Scientist: This site on CutA, a bacterial divalent-cation tolerance protein, mixes acidic side chains, aromatic rings and exposed backbone. How can an antibody Fv satisfy polar groups that water already serves well?

The target is MTKAAPAEAAIVMTTAGSEADAESLASAMVESRLAACVQVMPIRSFYVWRGKPQRDAEWLLLIKTRGEHYVALETFIRAHHGYETPEIVMVPVSAGSPDYLAWLTARTELAARA

The starting Fv is VH: QVQLQESGPGLVKPSETLSLTCTVSGGSITSGNQWWGWIRQPPGKGLEWIGSIYNGEATYYNPSLKSRVTISVDTSKNQFSLKMNSMTAADTAVYYCARTPDPDSDTKRNRGKTALGYWGQGTLVTVSS VL: QSALTQPPSVSGAPGQRVAISCTGSSANIGSYAGVHWYQQLPRTAPKLLIYGNNKRPSGVPDRFSGSQSGTSASLVITGLQPEDEADYFCQSYIIRGAVQVFGTGTKVTVL

Structure prediction before any mutation:
């Protein structure tokens, strides 16, 4: 393969308080090319908020993107998230199948395309 | 307590550029988790969203106005501004700046985030020759 | 993208109940952030009255309540008072483009 190396891939994770909110965030991130794919799954979260134990049904978003989009993606999530302090963390992808990584890179290209 | 005040000319000639400034006291436009917006209301008519800026970082505009509107921030003066090019008589309105309400401290949810809880008193802008 | 539809006016006697409808589409009501309501007294800025369909900010009397079902929302005023005579606007939000969509406005008259 002689193509340029794919952009450094990453998975950004956040949670939403409802399936509708998760789907709205997911579709907006894909449509804007901030993400190549967003996977949404129901989860149970256990944590302490303002001194009180919490047990929440939430939706986890696994956001497949390139690492260079993290700052723009974080701003988008903070701006549109229904939580005051949402979880937003990034994990770099250390390896992936070449065709998938090439697809991810192509889907997250924000510059103009012919 | 957060307060917003619009300032700028009350009279603009057709085809010229409107420049309005919202001065914010009692809070910062570049910290926290707030939307800051410009809204207008023609006399006797309804409210129209012009555009918003999230926390001094990202700007969004009403698609019908986007080609002639710019929102900017001056962090040293804690102000955000509206410029609207090519003014016509149809742009005569009271112009408001506004911010999201304070979040509910009892939950991590902020269901008011897309609402407007603090408003300036408004400034009438008349477009006339 | 289009404005939310509200009746141009409603009226009631003091102490009575009035309801204001806000009608949109699946594109602008029913999925994200909920519907917000504003009261605008003559010659004043709008004031947030209800947010997130049914939440009241501090200082708003409990005779104001809101609801949302399908692509419609409703503001209800019980125990109507003379000071409730004002214009009322609903507002929704579209996450794509961060668009704030206002209703056409309803004048409430206290008889």
């Amino acid at each position: 393969m002689t193509k340029a190396a794919p952009a450094e891939a990453a998975i950004v994770m956040t949670t939403a308080g409802s399936e509708a909110d998760a789907e709205s965030l997911a579709s907006a991130m894909v449509e804007s090319r901030l993400a190549a794919c967003v996977q949404v799954m129901p989860i149970r979260s256990f944590y302490v908020w303002r001194g009180k134990p919490q047990r929440d049904a939430e939706w986890l978003l696994l956001i497949k993107t390139r690492g260079e989009h993290y700052v723009a993606l974080e701003t988008f999530i903070r701006a549109h998230h229904g939580y005051e302090t949402p979880e937003i963390v990034m994990v770099p992808v250390s390896a992936g199948s070449p065709d998938y990584l090439a697809w991810l890179t192509a889907r997250t290209e924000l510059a103009a395309r012919a | 307590q957060v307060q917003l005040q619009e300032s700028g000319p009350g009279l603009v000639k057709p085809s010229e550029t409107l420049s309005l400034t919202c001065t914010v006291s009692g809070g910062s436009i570049t910290s926290g988790n707030q939307w800051w917006g410009w809204i207008r209301q023609p006399p006797g008519k309804g409210l129209e969203w012009i555009g918003s800026i999230y926390n001094g970082e990202a700007t969004y505009y009403n698609p019908s106005l986007k080609s002639r509107v710019t929102i900017s921030v001056d962090t040293s003066k804690n102000q955000f501004s509206l410029k609207m090019n090519s003014m016509t008589a149809a742009d005569t309105a009271v112009y408001y700046c506004a911010r999201t309400p304070d979040p509910d401290s009892d939950t991590k949810r902020n269901r008011g985030k897309t609402a407007l809880g603090y408003w300036g008193q408004g400034t009438l802008v008349t477009v006339s020759s | 993208q289009s404005a939310l539809t509200q009746p141009p006016s409603v009226s009631g006697a003091p102490g009575q109940r009035v309801a204001i409808s806000c009608t949109g589409s699946s594109a602008n009501i029913g999925s994200y952030a909920g519907v917000h309501w504003y009261q605008q007294l003559p010659r004043t800025a709008p004031k947030l009255l209800i947010y997130g369909n049914n939440k009241r900010p501090s200082g708003v009397p409990d005779r104001f309540s809101g609801s949302q079902s399908g692509t419609s929302a409703s503001l209800v005023i019980t125990g109507l008072q003379p000071e409730d005579e004002a214009d009322y606007f609903c507002q929704s939000y579209i996450i794509r483009g961060a668009v704030q969509v206002f209703g056409t406005g309803t004048k409430v008259t206290v008889l």

Colleague: Every structure and effect here comes from prediction, with no binding measurements behind it. Binder residues carry HC or LC, for heavy or light chain, numbered sequentially along each. Unlabelled residues are the target's. Each round is compared with the parent, the best design so far.

Scientist: Take G to S at HC position 32, which has no lasting target contact. Would the complex be more or less stable?

Colleague: Less stable, by prediction. Serine finds no steady partner either, and the contacts don't explain the loss.

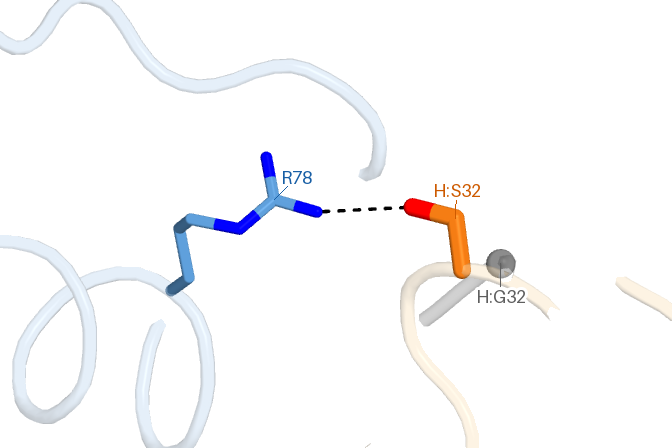
HC G32S near target R78, with the old side chain gray, the new one orange and target residues blue. The close-ups each come from a single predicted structure, whose polar contacts are dashed; only those that persist from model to model count as bonds in the text.

Scientist: HC N110 hydrogen-bonds to E84 and, backbone to backbone, to G82. With N to Y at position 110, does the variant retain less affinity?

Colleague: No, predicted affinity is about the same. Tyrosine keeps the backbone bond and rests against Y83 and E84, perhaps offsetting the hydrogen bonds to E84 lost here and at HC N33.

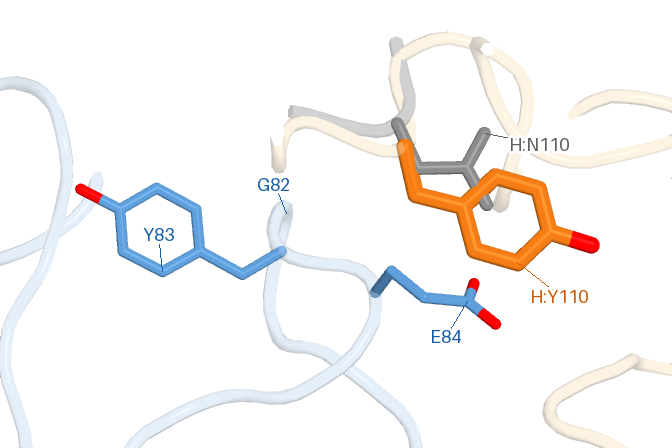
HC N110Y with target G82, Y83 and E84.

Scientist: HC K108 lies against Y47, W49 and Y83, forms salt bridges with D56 and E58, and hydrogen-bonds to Y47 and the E84 backbone. Is binding worse or better with K to F at position 108?

Colleague: Far worse in the model, which cannot place the variant reliably. Lysine probably suits this pocket because its hydrocarbon stem meets the rings while its charged tip reaches the acids. Phenylalanine lacks that tip.

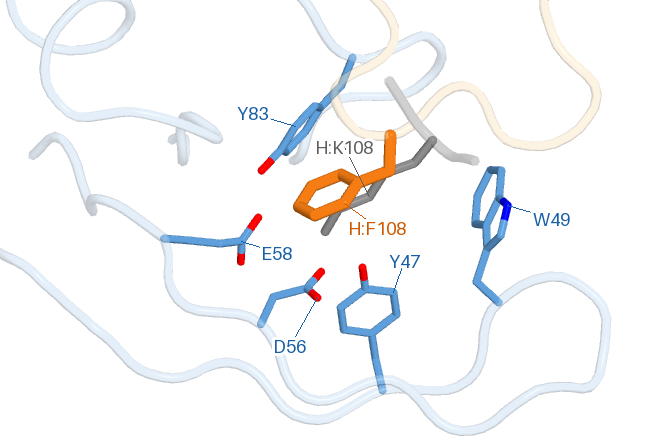
HC K108F overlaid on the parent's pose, with target Y47, W49, D56, E58 and Y83.

Scientist: HC Y54 leans on R78 and A79. With Y to S at position 54, which binds more tightly, variant or parent?

Colleague: The parent is predicted to, by a wide margin. The variant's placement is uncertain, but serine is presumably too small to cover this stretch of helix.

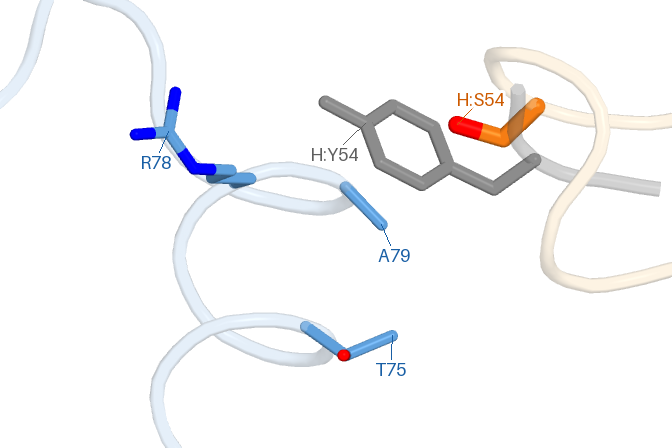
HC Y54S with target T75, R78 and A79.

Scientist: LC I95 touches S24, L25, F76 and H80, while LC A98 grazes H80. Does I to L at position 95, with A to L at position 98, hurt or help?

Colleague: Neither, by prediction. LC L95 keeps S24 and H80, and LC L98 covers F76 and H80. The nonpolar contact seems mostly redistributed. The starting design remains the parent.

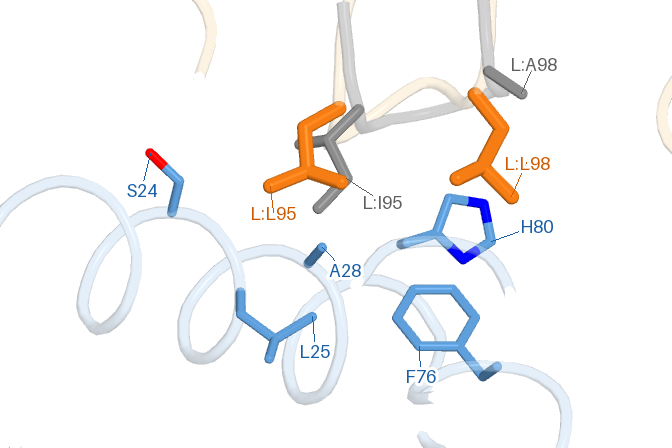
LC I95L and A98L with target S24, L25, A28, F76 and H80.

Scientist: LC Y32 touches D21 and hydrogen-bonds to the H80 backbone, and LC A33 brushes D21. With Y to E at position 32 and A to L at position 33, is the complex more or less stable?

Colleague: More stable in the model, so this becomes the parent. LC E32 settles against G17 and S18, and its backbone bonds to D21, despite their like charges. LC L33 makes only glancing contacts, and LC S31 gains a bond to D21. The loop may simply sit better, though neither substitution can be credited alone.

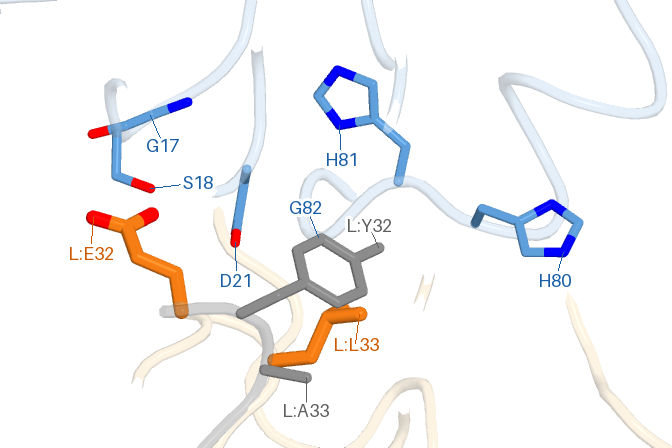
LC Y32E and A33L with target G17, S18, D21, H80, H81 and G82, the old binder overlaid on the new pose.

Scientist: HC N33 hydrogen-bonds to E84, and HC K108 fills the acidic, aromatic pocket. With N to K at position 33 and K to Y at position 108, is less affinity retained?

Colleague: Yes, far less is predicted. HC K33 only skims E84 and T85. HC Y108 keeps the ring contacts and hydrogen-bonds to Y47 and D56, but forms no salt bridges. The missing charge is a likely cause, as with phenylalanine, although HC K33 may share the blame.

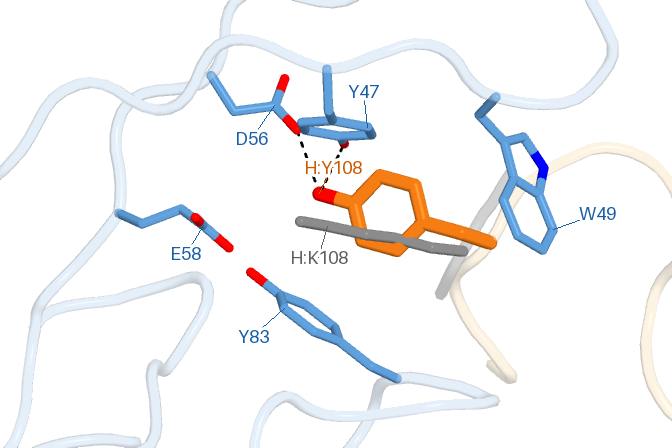
HC K108Y with target Y47, W49, D56, E58 and Y83.

Scientist: LC R96 touches S27 and forms a salt bridge with E31. Is binding worse or better with R to P at position 96?

Colleague: Predicted binding is much worse, and no dependable pose emerges. Proline cannot pair with E31 and may also distort the loop.

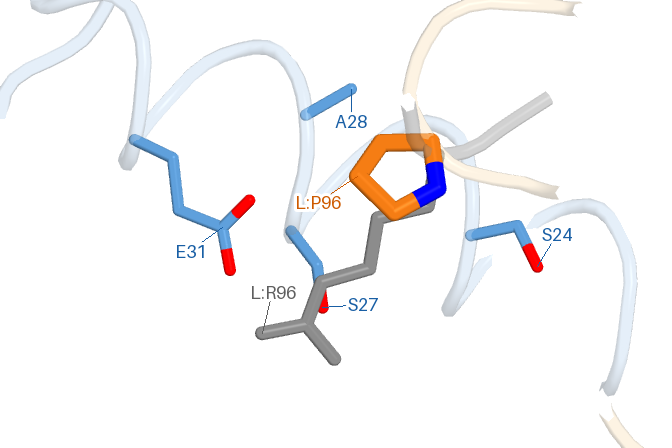
LC R96P overlaid on the parent's pose, with target S24, S27, A28 and E31.

Scientist: In this parent, HC N110 still bonds to G82 and E84. With N to Y at position 110, which binds more tightly?

Colleague: They look equivalent in the model. The G82 backbone bond survives, and ring contact with E84 apparently compensates for the lost hydrogen bonding.

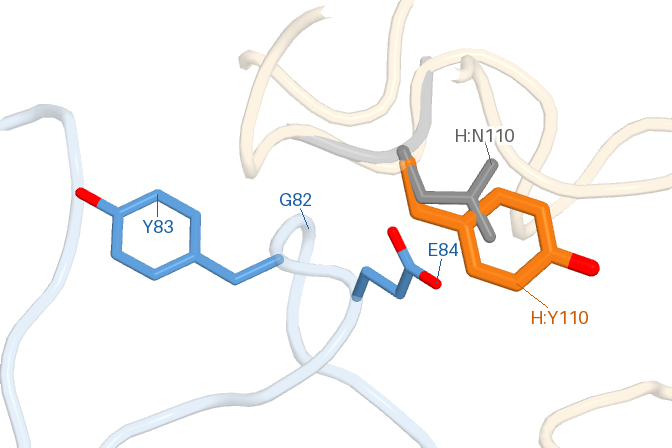
HC N110Y with target G82, Y83 and E84.

Scientist: HC P103 rests against E84. Does P to N at position 103 hurt or help?

Colleague: It is predicted to help, and is carried forward. Asparagine hydrogen-bonds to E84. Proline has no donor to offer, so the amide probably suits this acidic residue better.

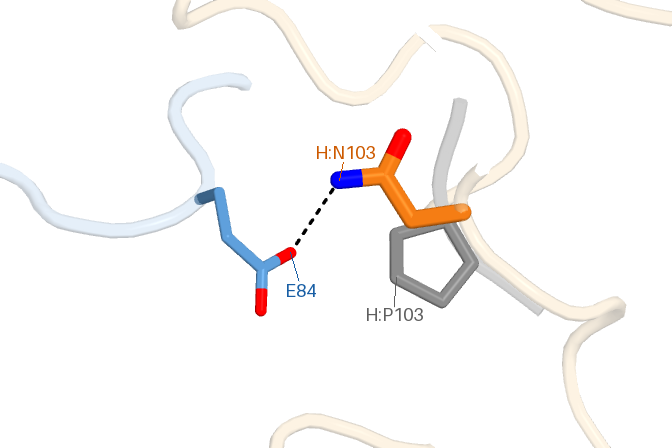
HC P103N with target E84.

Scientist: HC T114 has no steady partner on the target. Would T to H at position 114 make the complex more or less stable?

Colleague: Less stable, as computed. Histidine bonds to the A79 backbone and touches H80, so the contacts don't account for the decline. Burying a larger polar group may cost more than it returns.

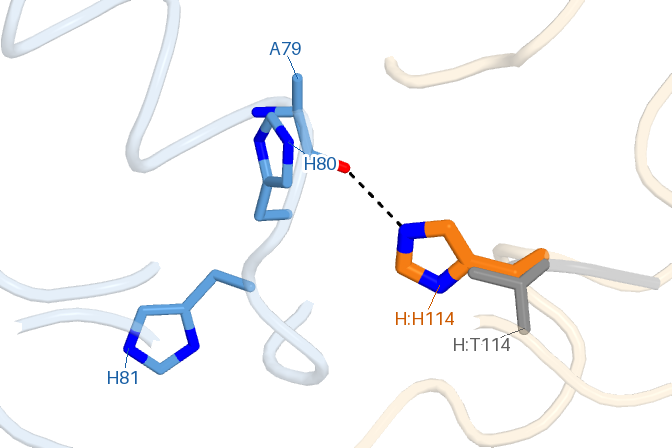
HC T114H with target A79, H80 and H81.

Scientist: HC S105 bonds through its backbone to R50, and LC I95 now touches D21, S24 and L25. With S to G at HC position 105 and I to L at LC position 95, is less affinity retained?

Colleague: Yes, the prediction is lower. Glycine's backbone bonds to W49 as well as R50, and leucine trades D21 for H80. Glycine might make the free loop floppier and costlier to order, but the two effects cannot be separated.

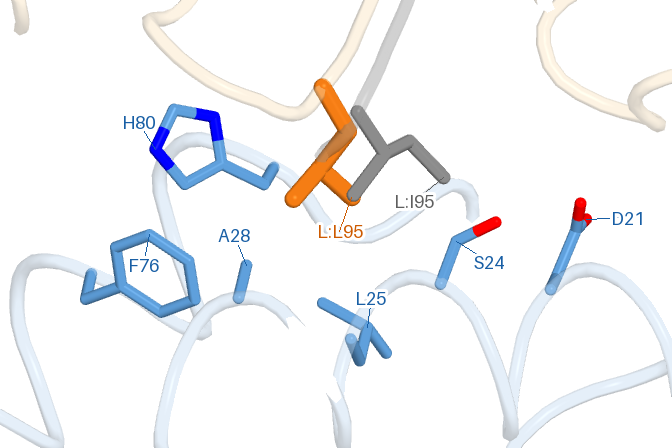
LC I95L with target D21, S24, L25, A28, F76 and H80.

Scientist: LC E32 lies against G17 and S18, with its backbone bonded to the similarly charged D21. Is binding worse or better with E to R at position 32?

Colleague: Far worse, by prediction. Arginine keeps the backbone bond but shifts to A20 and D21 without forming a salt bridge, and LC S31 loses its bond to D21. Fit beside G17 and S18 seems to matter more than opposite charge.

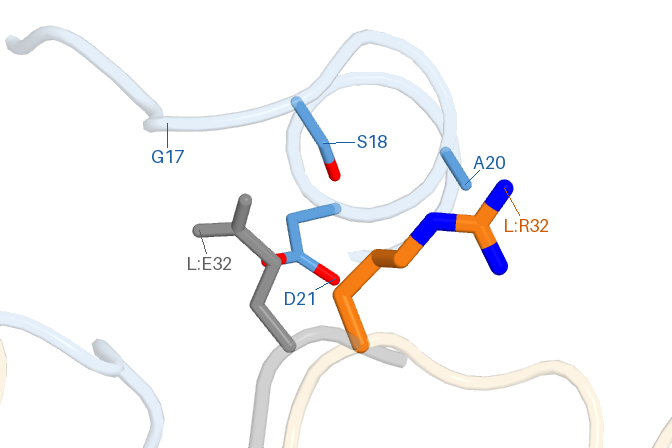
LC E32R with target G17, S18, A20 and D21.

Scientist: With HC N103 present, HC N110 keeps its bonds to G82 and E84. Given N to Y at position 110, does variant or parent bind more tightly?

Colleague: Neither; the predictions are about level. Tyrosine again holds G82 and leans on E84, while HC N33 loses a bond to E84. The backbone bond may be what counts here.

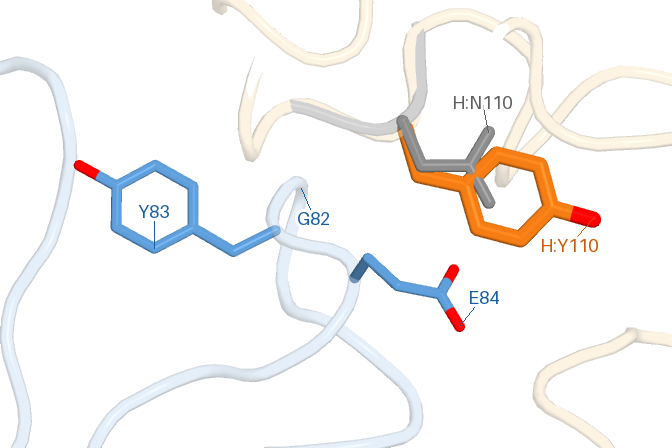
HC N110Y with target G82, Y83 and E84.

Scientist: HC T107 grazes W49, and HC K113 hydrogen-bonds to the backbone of R78 and H81. Does T to L at position 107, with K to V at position 113, hurt or help?

Colleague: It hurts badly in the model. Both new side chains hardly reach the target, and HC N33, HC N103 and HC N110 all lose bonds to E84. Lysine may anchor the loop on the carbonyls at the helix end, which valine cannot do, though neither substitution is isolated.

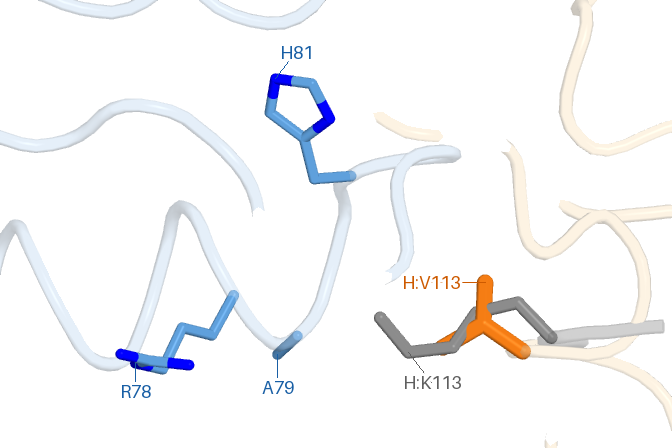
HC K113V with target R78, A79 and H81.

Scientist: LC A98 only brushes H80. Would A to S at position 98 make the complex more or less stable?

Colleague: More stable, by prediction, giving a new parent. Serine touches H80 and hydrogen-bonds to it, LC I95 regains H80, and the HC D106 backbone bonds to W49. A small hydroxyl probably satisfies the histidine without crowding it.

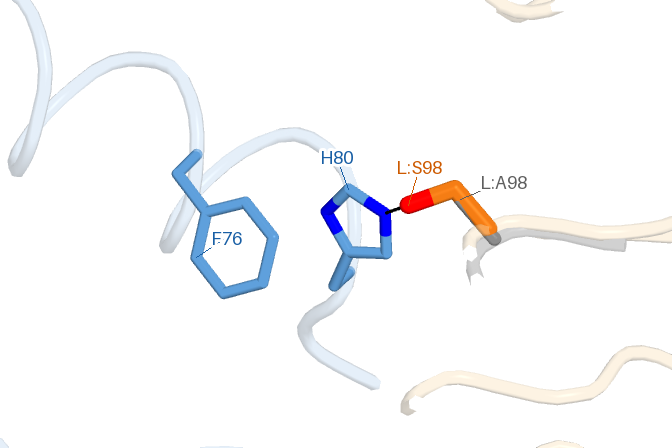
LC A98S with target F76 and H80.

Scientist: Which design is best overall?

Colleague: That one, predicted to bind far better than the start, with a confidently modelled interface. It carries Y to E at LC position 32, A to L at LC position 33, A to S at LC position 98, and P to N at HC position 103.

Its sequence is VH: QVQLQESGPGLVKPSETLSLTCTVSGGSITSGNQWWGWIRQPPGKGLEWIGSIYNGEATYYNPSLKSRVTISVDTSKNQFSLKMNSMTAADTAVYYCARTPDNDSDTKRNRGKTALGYWGQGTLVTVSS VL: QSALTQPPSVSGAPGQRVAISCTGSSANIGSELGVHWYQQLPRTAPKLLIYGNNKRPSGVPDRFSGSQSGTSASLVITGLQPEDEADYFCQSYIIRGSVQVFGTGTKVTVL

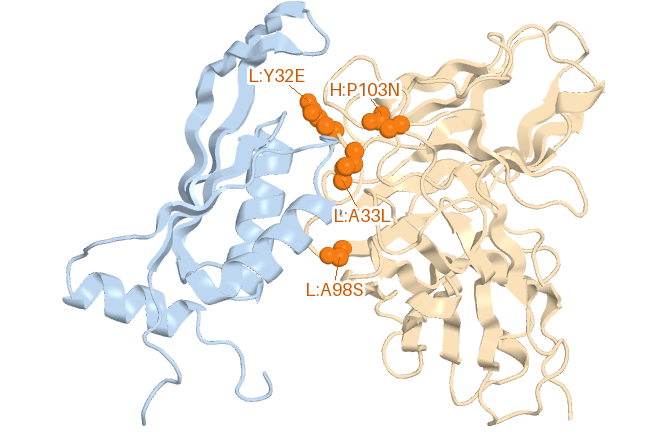
The final complex, with the target pale blue, the binder pale orange and side chains changed from the start as orange spheres.

Scientist: So what does this target want from a binder?

Colleague: The predictions favor lysine at HC 108 for the acidic, aromatic pocket, tyrosine at HC 54 over R78 and A79, and arginine at LC 96 facing E31. They favor hydrogen-bonding side chains at HC 103 for E84 and LC 98 for H80, and glutamate at LC 32 alongside leucine at LC 33. Asparagine at HC 33 and lysine at HC 113 look worth keeping, though they change only in paired substitutions. HC 110 accepts asparagine or tyrosine.

The predictions argue against aromatic rings at HC 108, serine at HC 32 or HC 54, histidine at HC 114, proline at LC 96 and arginine at LC 32. An extra contact or a nearby opposite charge is not enough to ensure a predicted gain.